# A nanobody interface on an Ulvibacterium NTF2 family protein

A tyrosine on a target strand, approached by both CDR1 and CDR3 of the starting nanobody, marked this site on a nuclear transport factor 2 (NTF2) family protein from Ulvibacterium. All structures and binding effects described here were inferred by computation rather than observed.

Target sequence: MKNNNLVVFLYFLCTVGCTFCNAQDPDDKSLIETIITECYLEPLYLNGNLDKIKEGFHKEFTMYVLYKGEFYATSRAKWIENIKATRSRNLPQKNYSWQFKIIDHEGQTAVVKLCINEEGNLKYIDYLTLYKFQDGWKVITKQFSMF

Starting nanobody: EVQLLESGGGLVQAGDSLRLSCAASGRTEYIAEMGWFRQAPGKEREFVAAILLRSGRTYYADSVKGRFTISRDNAKNTVYLQMNSLKPEDTAIYYCAAEDVMLRAYGLSEDKFQYWGQGTQVTVSS

Computed backbone of the complex, before any changes:
Amino acid sequence: MKNNNLVVFLYFLCTVGCTFCNAQDPDDKSLIETIITECYLEPLYLNGNLDKIKEGFHKEFTMYVLYKGEFYATSRAKWIENIKATRSRNLPQKNYSWQFKIIDHEGQTAVVKLCINEEGNLKYIDYLTLYKFQDGWKVITKQFSMF
Amino acid sequence: EVQLLESGGGLVQAGDSLRLSCAASGRTEYIAEMGWFRQAPGKEREFVAAILLRSGRTYYADSVKGRFTISRDNAKNTVYLQMNSLKPEDTAIYYCAAEDVMLRAYGLSEDKFQYWGQGTQVTVSS
Repeated sequence: MKNNNLVVFLYFLCTVGCTFCNAQDPDDKSLIETIITECYLEPLYLNGNLDKIKEGFHKEFTMYVLYKGEFYATSRAKWIENIKATRSRNLPQKNYSWQFKIIDHEGQTAVVKLCINEEGNLKYIDYLTLYKFQDGWKVITKQFSMF
Repeated sequence: EVQLLESGGGLVQAGDSLRLSCAASGRTEYIAEMGWFRQAPGKEREFVAAILLRSGRTYYADSVKGRFTISRDNAKNTVYLQMNSLKPEDTAIYYCAAEDVMLRAYGLSEDKFQYWGQGTQVTVSS
């Protein structure tokens, strides 16, 4: 009986420890998905409110682009400027959809892989990195492939 | 926005040379590639030459290789098309075009190049 009690007690401690290690009140996976949906995907691809980007992206956010072997980096501020410039061109709205392929988090760090489809065809694969700050999760980097 | 201003077109004789210029202004920081296209009367617009602004790597249509040279002056945000050994078949309106990698990253343009100049006429007489 003592060995069974020790095993049960260790199971509770391990479960509580693992739950406390991975447990968030509320669920961090759901919080990360919400931030990316409301502050990235909807503003950009559903012609939403660009002010939301500042709520979900850190002020030190950097987007990286590899174009024909040439490497580019842009700040959050310049990225928002470029989105506004794109909208001023009044291009026809396209139909976008997306899937979260990976939401992987540990402690205050996360990585997200997204597939973004344009008119039913794969257009982008995004890799986003995040930290959890005192006021919530923020995106700090974006890399992507375009198809 | 980015504006492209072509210059240097004109009327020349077969065998002559001509140099086109395209100056970019506005938000040019993320213009990665600039190039030239041409459209002859009754034909579709066709690629001529392009240059990557950071590396200087160049691309040419087969019809102009060895005769045309594209170059850049990044301090002036300008690209040049040196056209040597001109033929009557080179007669066209020549358009400057530019690719902004940040606009491309948003997927909001189906065209490879998002910015276009108004064009400059090149006429090569026999």

Numbering is sequential along each chain, not by an antibody scheme. The site ran from that tyrosine, target Y67, across the strands to a helix bearing target W79, N82, T86 and R89. Each candidate was made from, and compared with, the current lead, initially the starting nanobody.

## The CDR loops at the strand surface

L to F at position 52, in CDR2, was predicted to be deleterious. Leucine had packed against target K68 and E70, whereas phenylalanine kept only the lysine. Binder E33 also lost its hydrogen bond to target Y67, suggesting that the ring disturbed its neighbours.

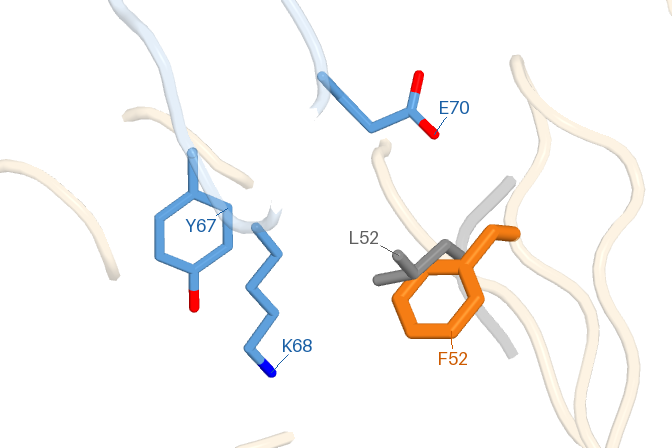
L to F at position 52 beside target Y67, K68 and E70, with the old side chain gray, the new one orange and target residues blue. Dashes in these pictures mark polar contacts in a single prediction; the text goes by what most predictions agree on, which may be fewer bonds.

Together, E to P at position 29 and A to Q at position 32 were predicted to be neutral. In CDR1, proline gave up a salt bridge to target K78, and glutamine retained target Y72 but not Y67. The salt bridge therefore appeared dispensable.

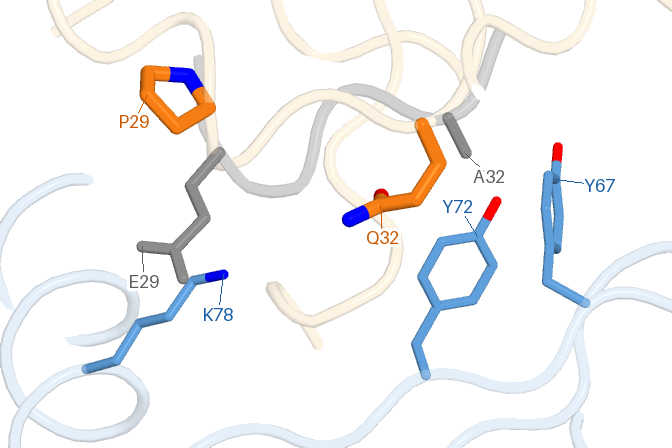
A to Q at position 32 and E to P at position 29, with target Y67, Y72 and K78.

With L to V at position 52 and V to E at position 101, predicted affinity decreased sharply. No reliable pose emerged, so the new contacts were unknown. Binder V101 had rested against target Y67 and Y72, where burying a carboxylate could be costly, but neither mutation was tested alone.

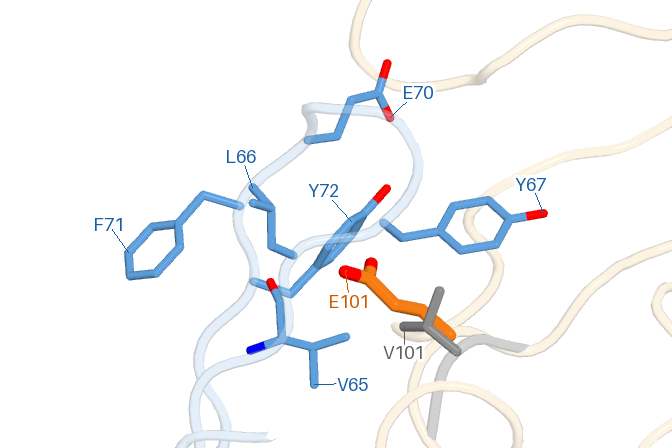
V to E at position 101, laid onto the earlier design's pose, near target V65, Y67 and Y72.

The candidate carrying L to D at position 52 underperformed in silico. Aspartate replaced leucine's packing with a salt bridge to target K68, and the hydrogen bond from binder E33 to target Y67 again disappeared. Aliphatic fit seemed to matter more here than an added charge pair.

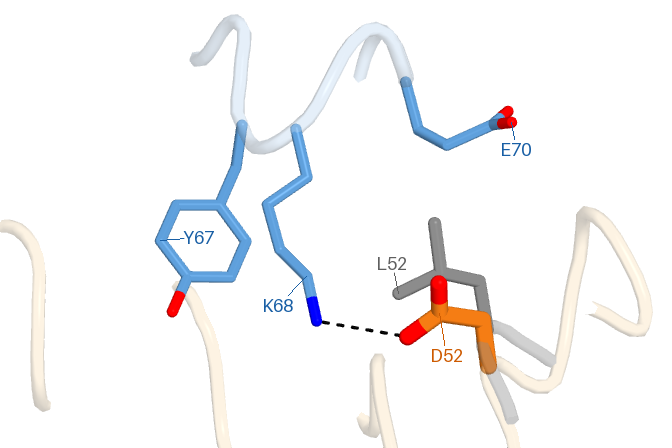
L to D at position 52, with target Y67, K68 and E70.

## The helix face and the adjoining strands

Combining V to L at position 101 with G to Y at position 107 left predicted affinity essentially unchanged. Leucine added target V65 to the existing aromatic contacts. Tyrosine traded glycine's backbone hydrogen bonds to target Y96 and Y124 for packing against target T86 and L91, so gains and losses may have cancelled.

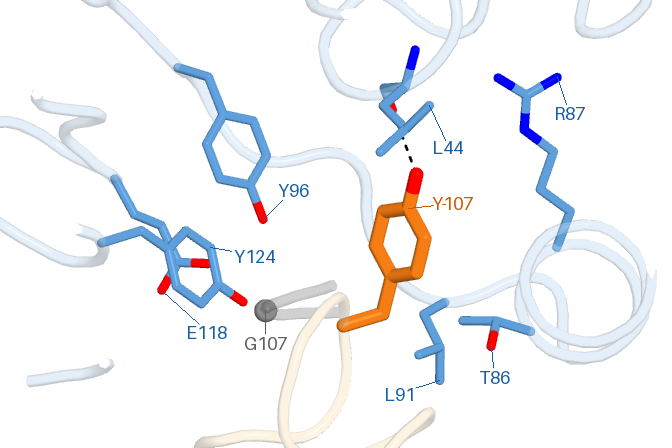
G to Y at position 107, among target T86, L91, Y96 and Y124.

For L to W at position 103, the predicted effect was positive, and this candidate became the current lead. Leucine had reached only target T86, while tryptophan also covered target R89 and L91. The broad indole probably suited the nonpolar portions of these side chains at the helix end.

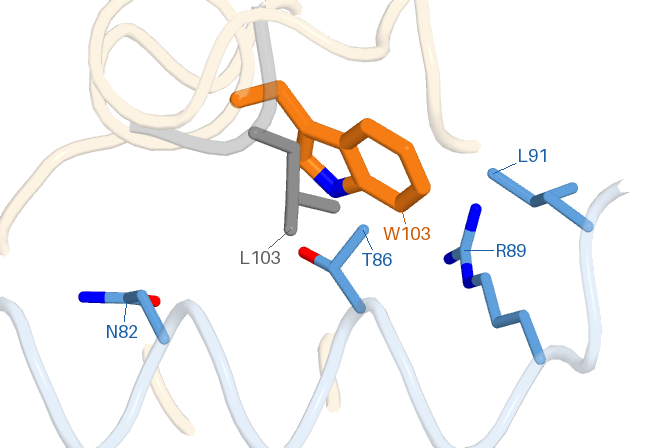
L to W at position 103, beside target N82, T86, R89 and L91.

After E to S at position 33, predicted affinity was much lower. Glutamate had formed a hydrogen bond to target Y67 and a salt bridge to target K68; serine made no stable contact. It presumably lacked both the reach and the charge.

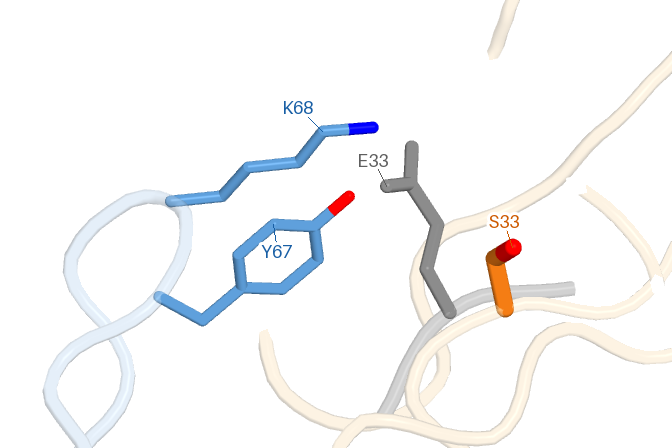
E to S at position 33, with target Y67 and K68.

Y to W at position 106 had a neutral predicted effect. Either ring lay against target L44, I83 and T86, and the larger one found no new partner.

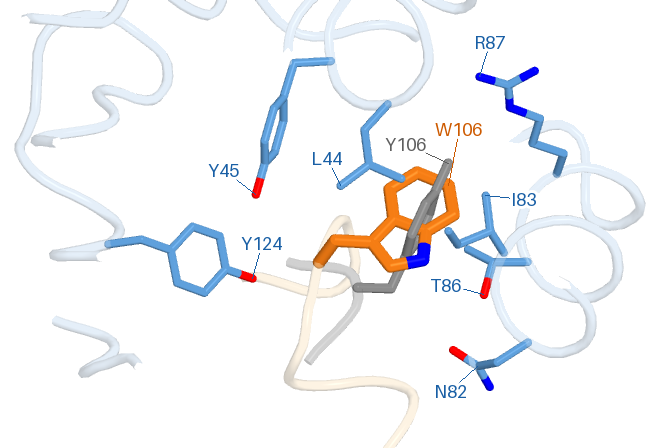
Y to W at position 106, near target L44, I83 and T86.

A candidate pairing E to Q at position 99 with R to V at position 104 roughly matched the current lead in silico. Glutamine preserved packing against target Y67, and valine against target Y67 and M146, with a backbone hydrogen bond to target Y124. These contacts apparently did not require charged side chains.

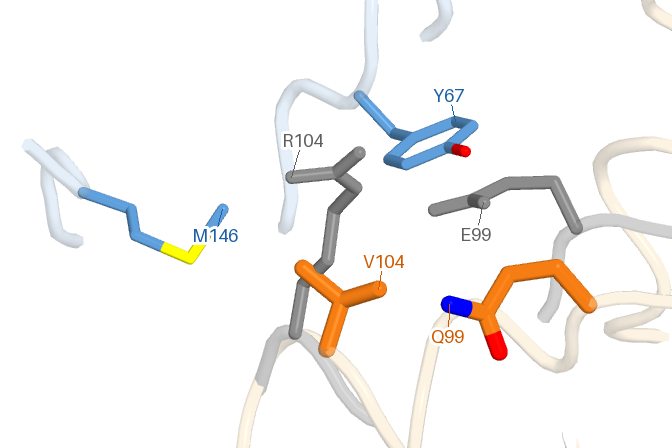
R to V at position 104 and E to Q at position 99, with target Y67 and M146.

E to P at position 33, together with W to L at position 103, was predicted to be strongly deleterious. Proline only grazed target Y67 and lost the salt bridge to target K68, while leucine kept target T86 but relinquished R89 and L91. The earlier single mutations suggested that both losses contributed.

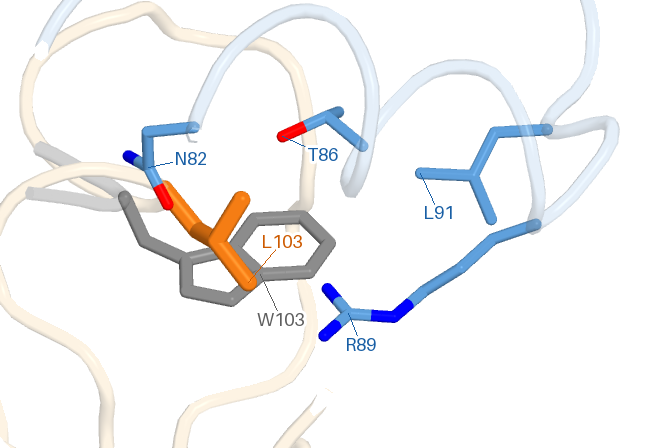
W to L at position 103, beside target N82, T86, R89 and L91.

Introducing R to A at position 27 and L to I at position 108 made little difference to predicted affinity. Alanine dropped a hydrogen bond to target N82, and isoleucine merely brushed target T86 and Y96, where leucine had packed. Neither original interaction seemed essential.

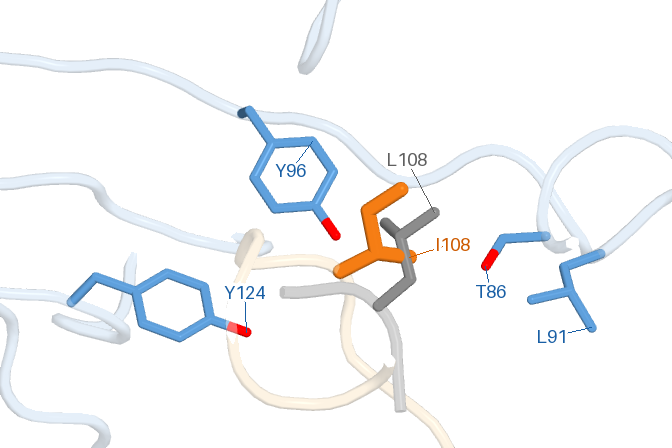
L to I at position 108, among target T86, L91, Y96 and Y124.

## The tip and base of CDR3

With Y to S at position 106 and Y to H at position 115, predicted affinity increased, and both mutations joined the current lead. Serine exchanged aromatic packing for a hydrogen bond to target T86. Histidine hydrogen-bonded to target R89, which the tyrosine had scarcely reached. Either polar contact might have supplied the gain.

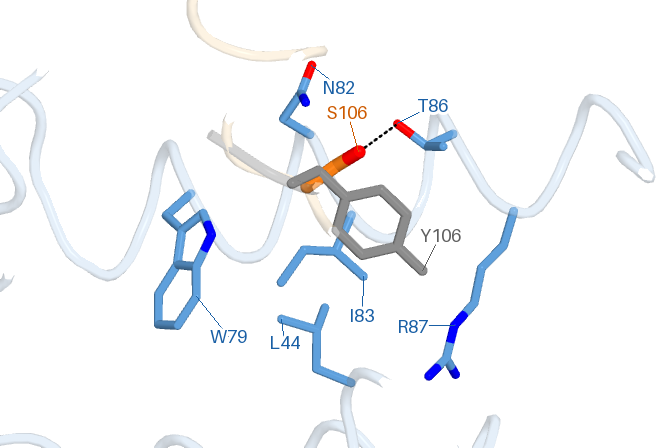
Y to S at position 106, near target W79, N82, I83 and T86.

The candidate with M to F at position 102 and L to W at position 108 outperformed the current lead in silico and replaced it. Methionine had contacted target T74, W79 and N82; phenylalanine settled onto the largely hydrophobic strand patch of target M63, V65, Y72, A73 and T74. Packing at binder position 108 moved from target T86 and Y96 to target R89 and L91. Both rings plausibly improved surface coverage, although their contributions were not separated.

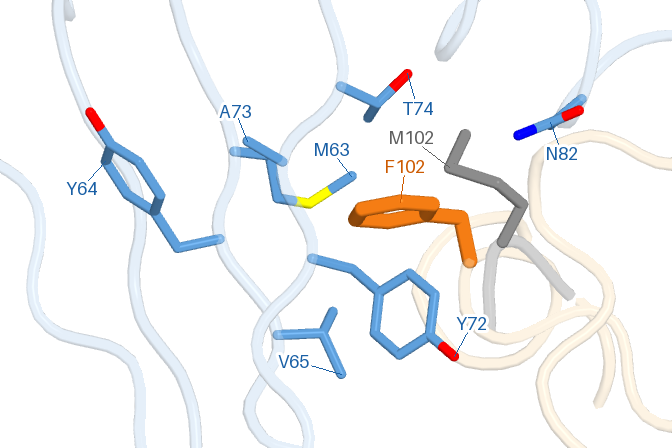
M to F at position 102, with target M63, V65, Y72, A73 and T74.

For E to R at position 110 plus Q to F at position 114, the predicted effect was strongly negative. Arginine lost glutamate's packing against target L91, while phenylalanine kept the backbone hydrogen bond to target R89 and added packing there. The pose shifted and binder W103 lost target N82, A85 and R89, which may explain the decline.

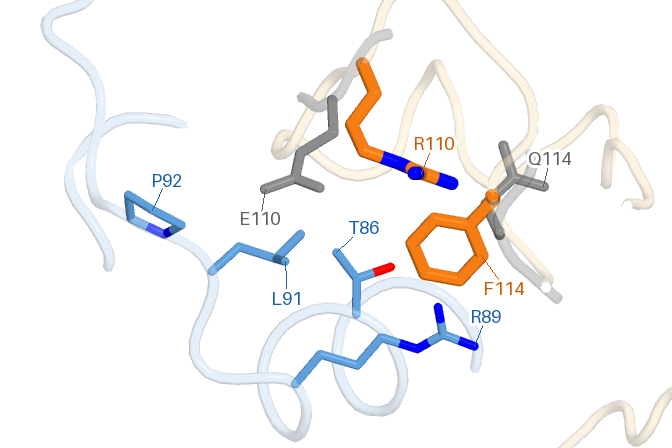
E to R at position 110 and Q to F at position 114, near target T86, R89, L91 and P92.

W to Q at position 103 with S to A at position 106 gave far lower predicted affinity. Glutamine offered a hydrogen bond to target T86 in place of broad helix packing. Alanine still touched target I83 but lacked serine's hydrogen bonds to target W79 and T86. Either loss could have loosened the modelled hold on the helix.

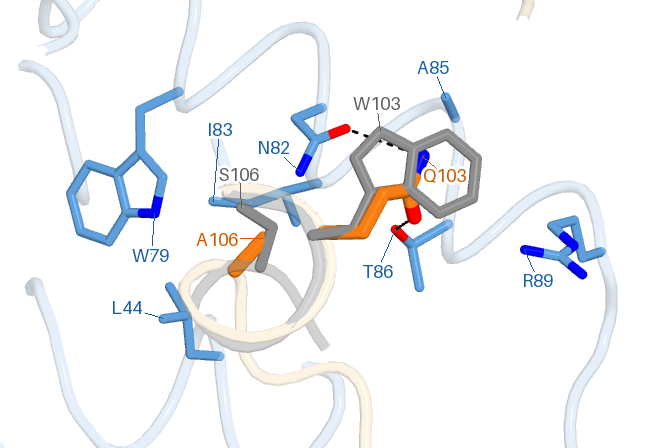
S to A at position 106 and W to Q at position 103, with target W79, I83, T86 and R89.

## The interface as a whole

The best design carried M to F at position 102, L to W at positions 103 and 108, Y to S at position 106 and Y to H at position 115. Its interface was confidently modelled, and its predicted affinity was far higher than that of the starting nanobody.

Final nanobody: EVQLLESGGGLVQAGDSLRLSCAASGRTEYIAEMGWFRQAPGKEREFVAAILLRSGRTYYADSVKGRFTISRDNAKNTVYLQMNSLKPEDTAIYYCAAEDVFWRASGWSEDKFQHWGQGTQVTVSS

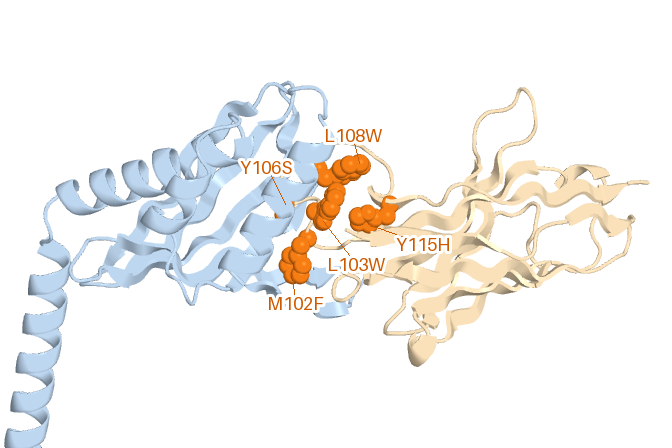
The final complex, with the target pale blue, the binder pale orange and side chains that differ from the start as orange spheres.

On the strands, the predictions favored glutamate at binder position 33, engaging target Y67 and K68, with leucine at position 52 alongside. They also favored an aliphatic residue at binder position 101 and, as a pair, phenylalanine at 102 on the hydrophobic patch and tryptophan at 108 by the helix end. On the helix, tryptophan at binder position 103 had the clearest support, with serine at 106 and histidine at 115 jointly favored as hydrogen-bond partners.

The predictions argued against shortening binder E33, shrinking binder W103, or placing phenylalanine or aspartate at position 52. On evidence from paired mutations only, they also disfavored a negative charge at binder position 101, and arginine at 110 combined with phenylalanine at 114.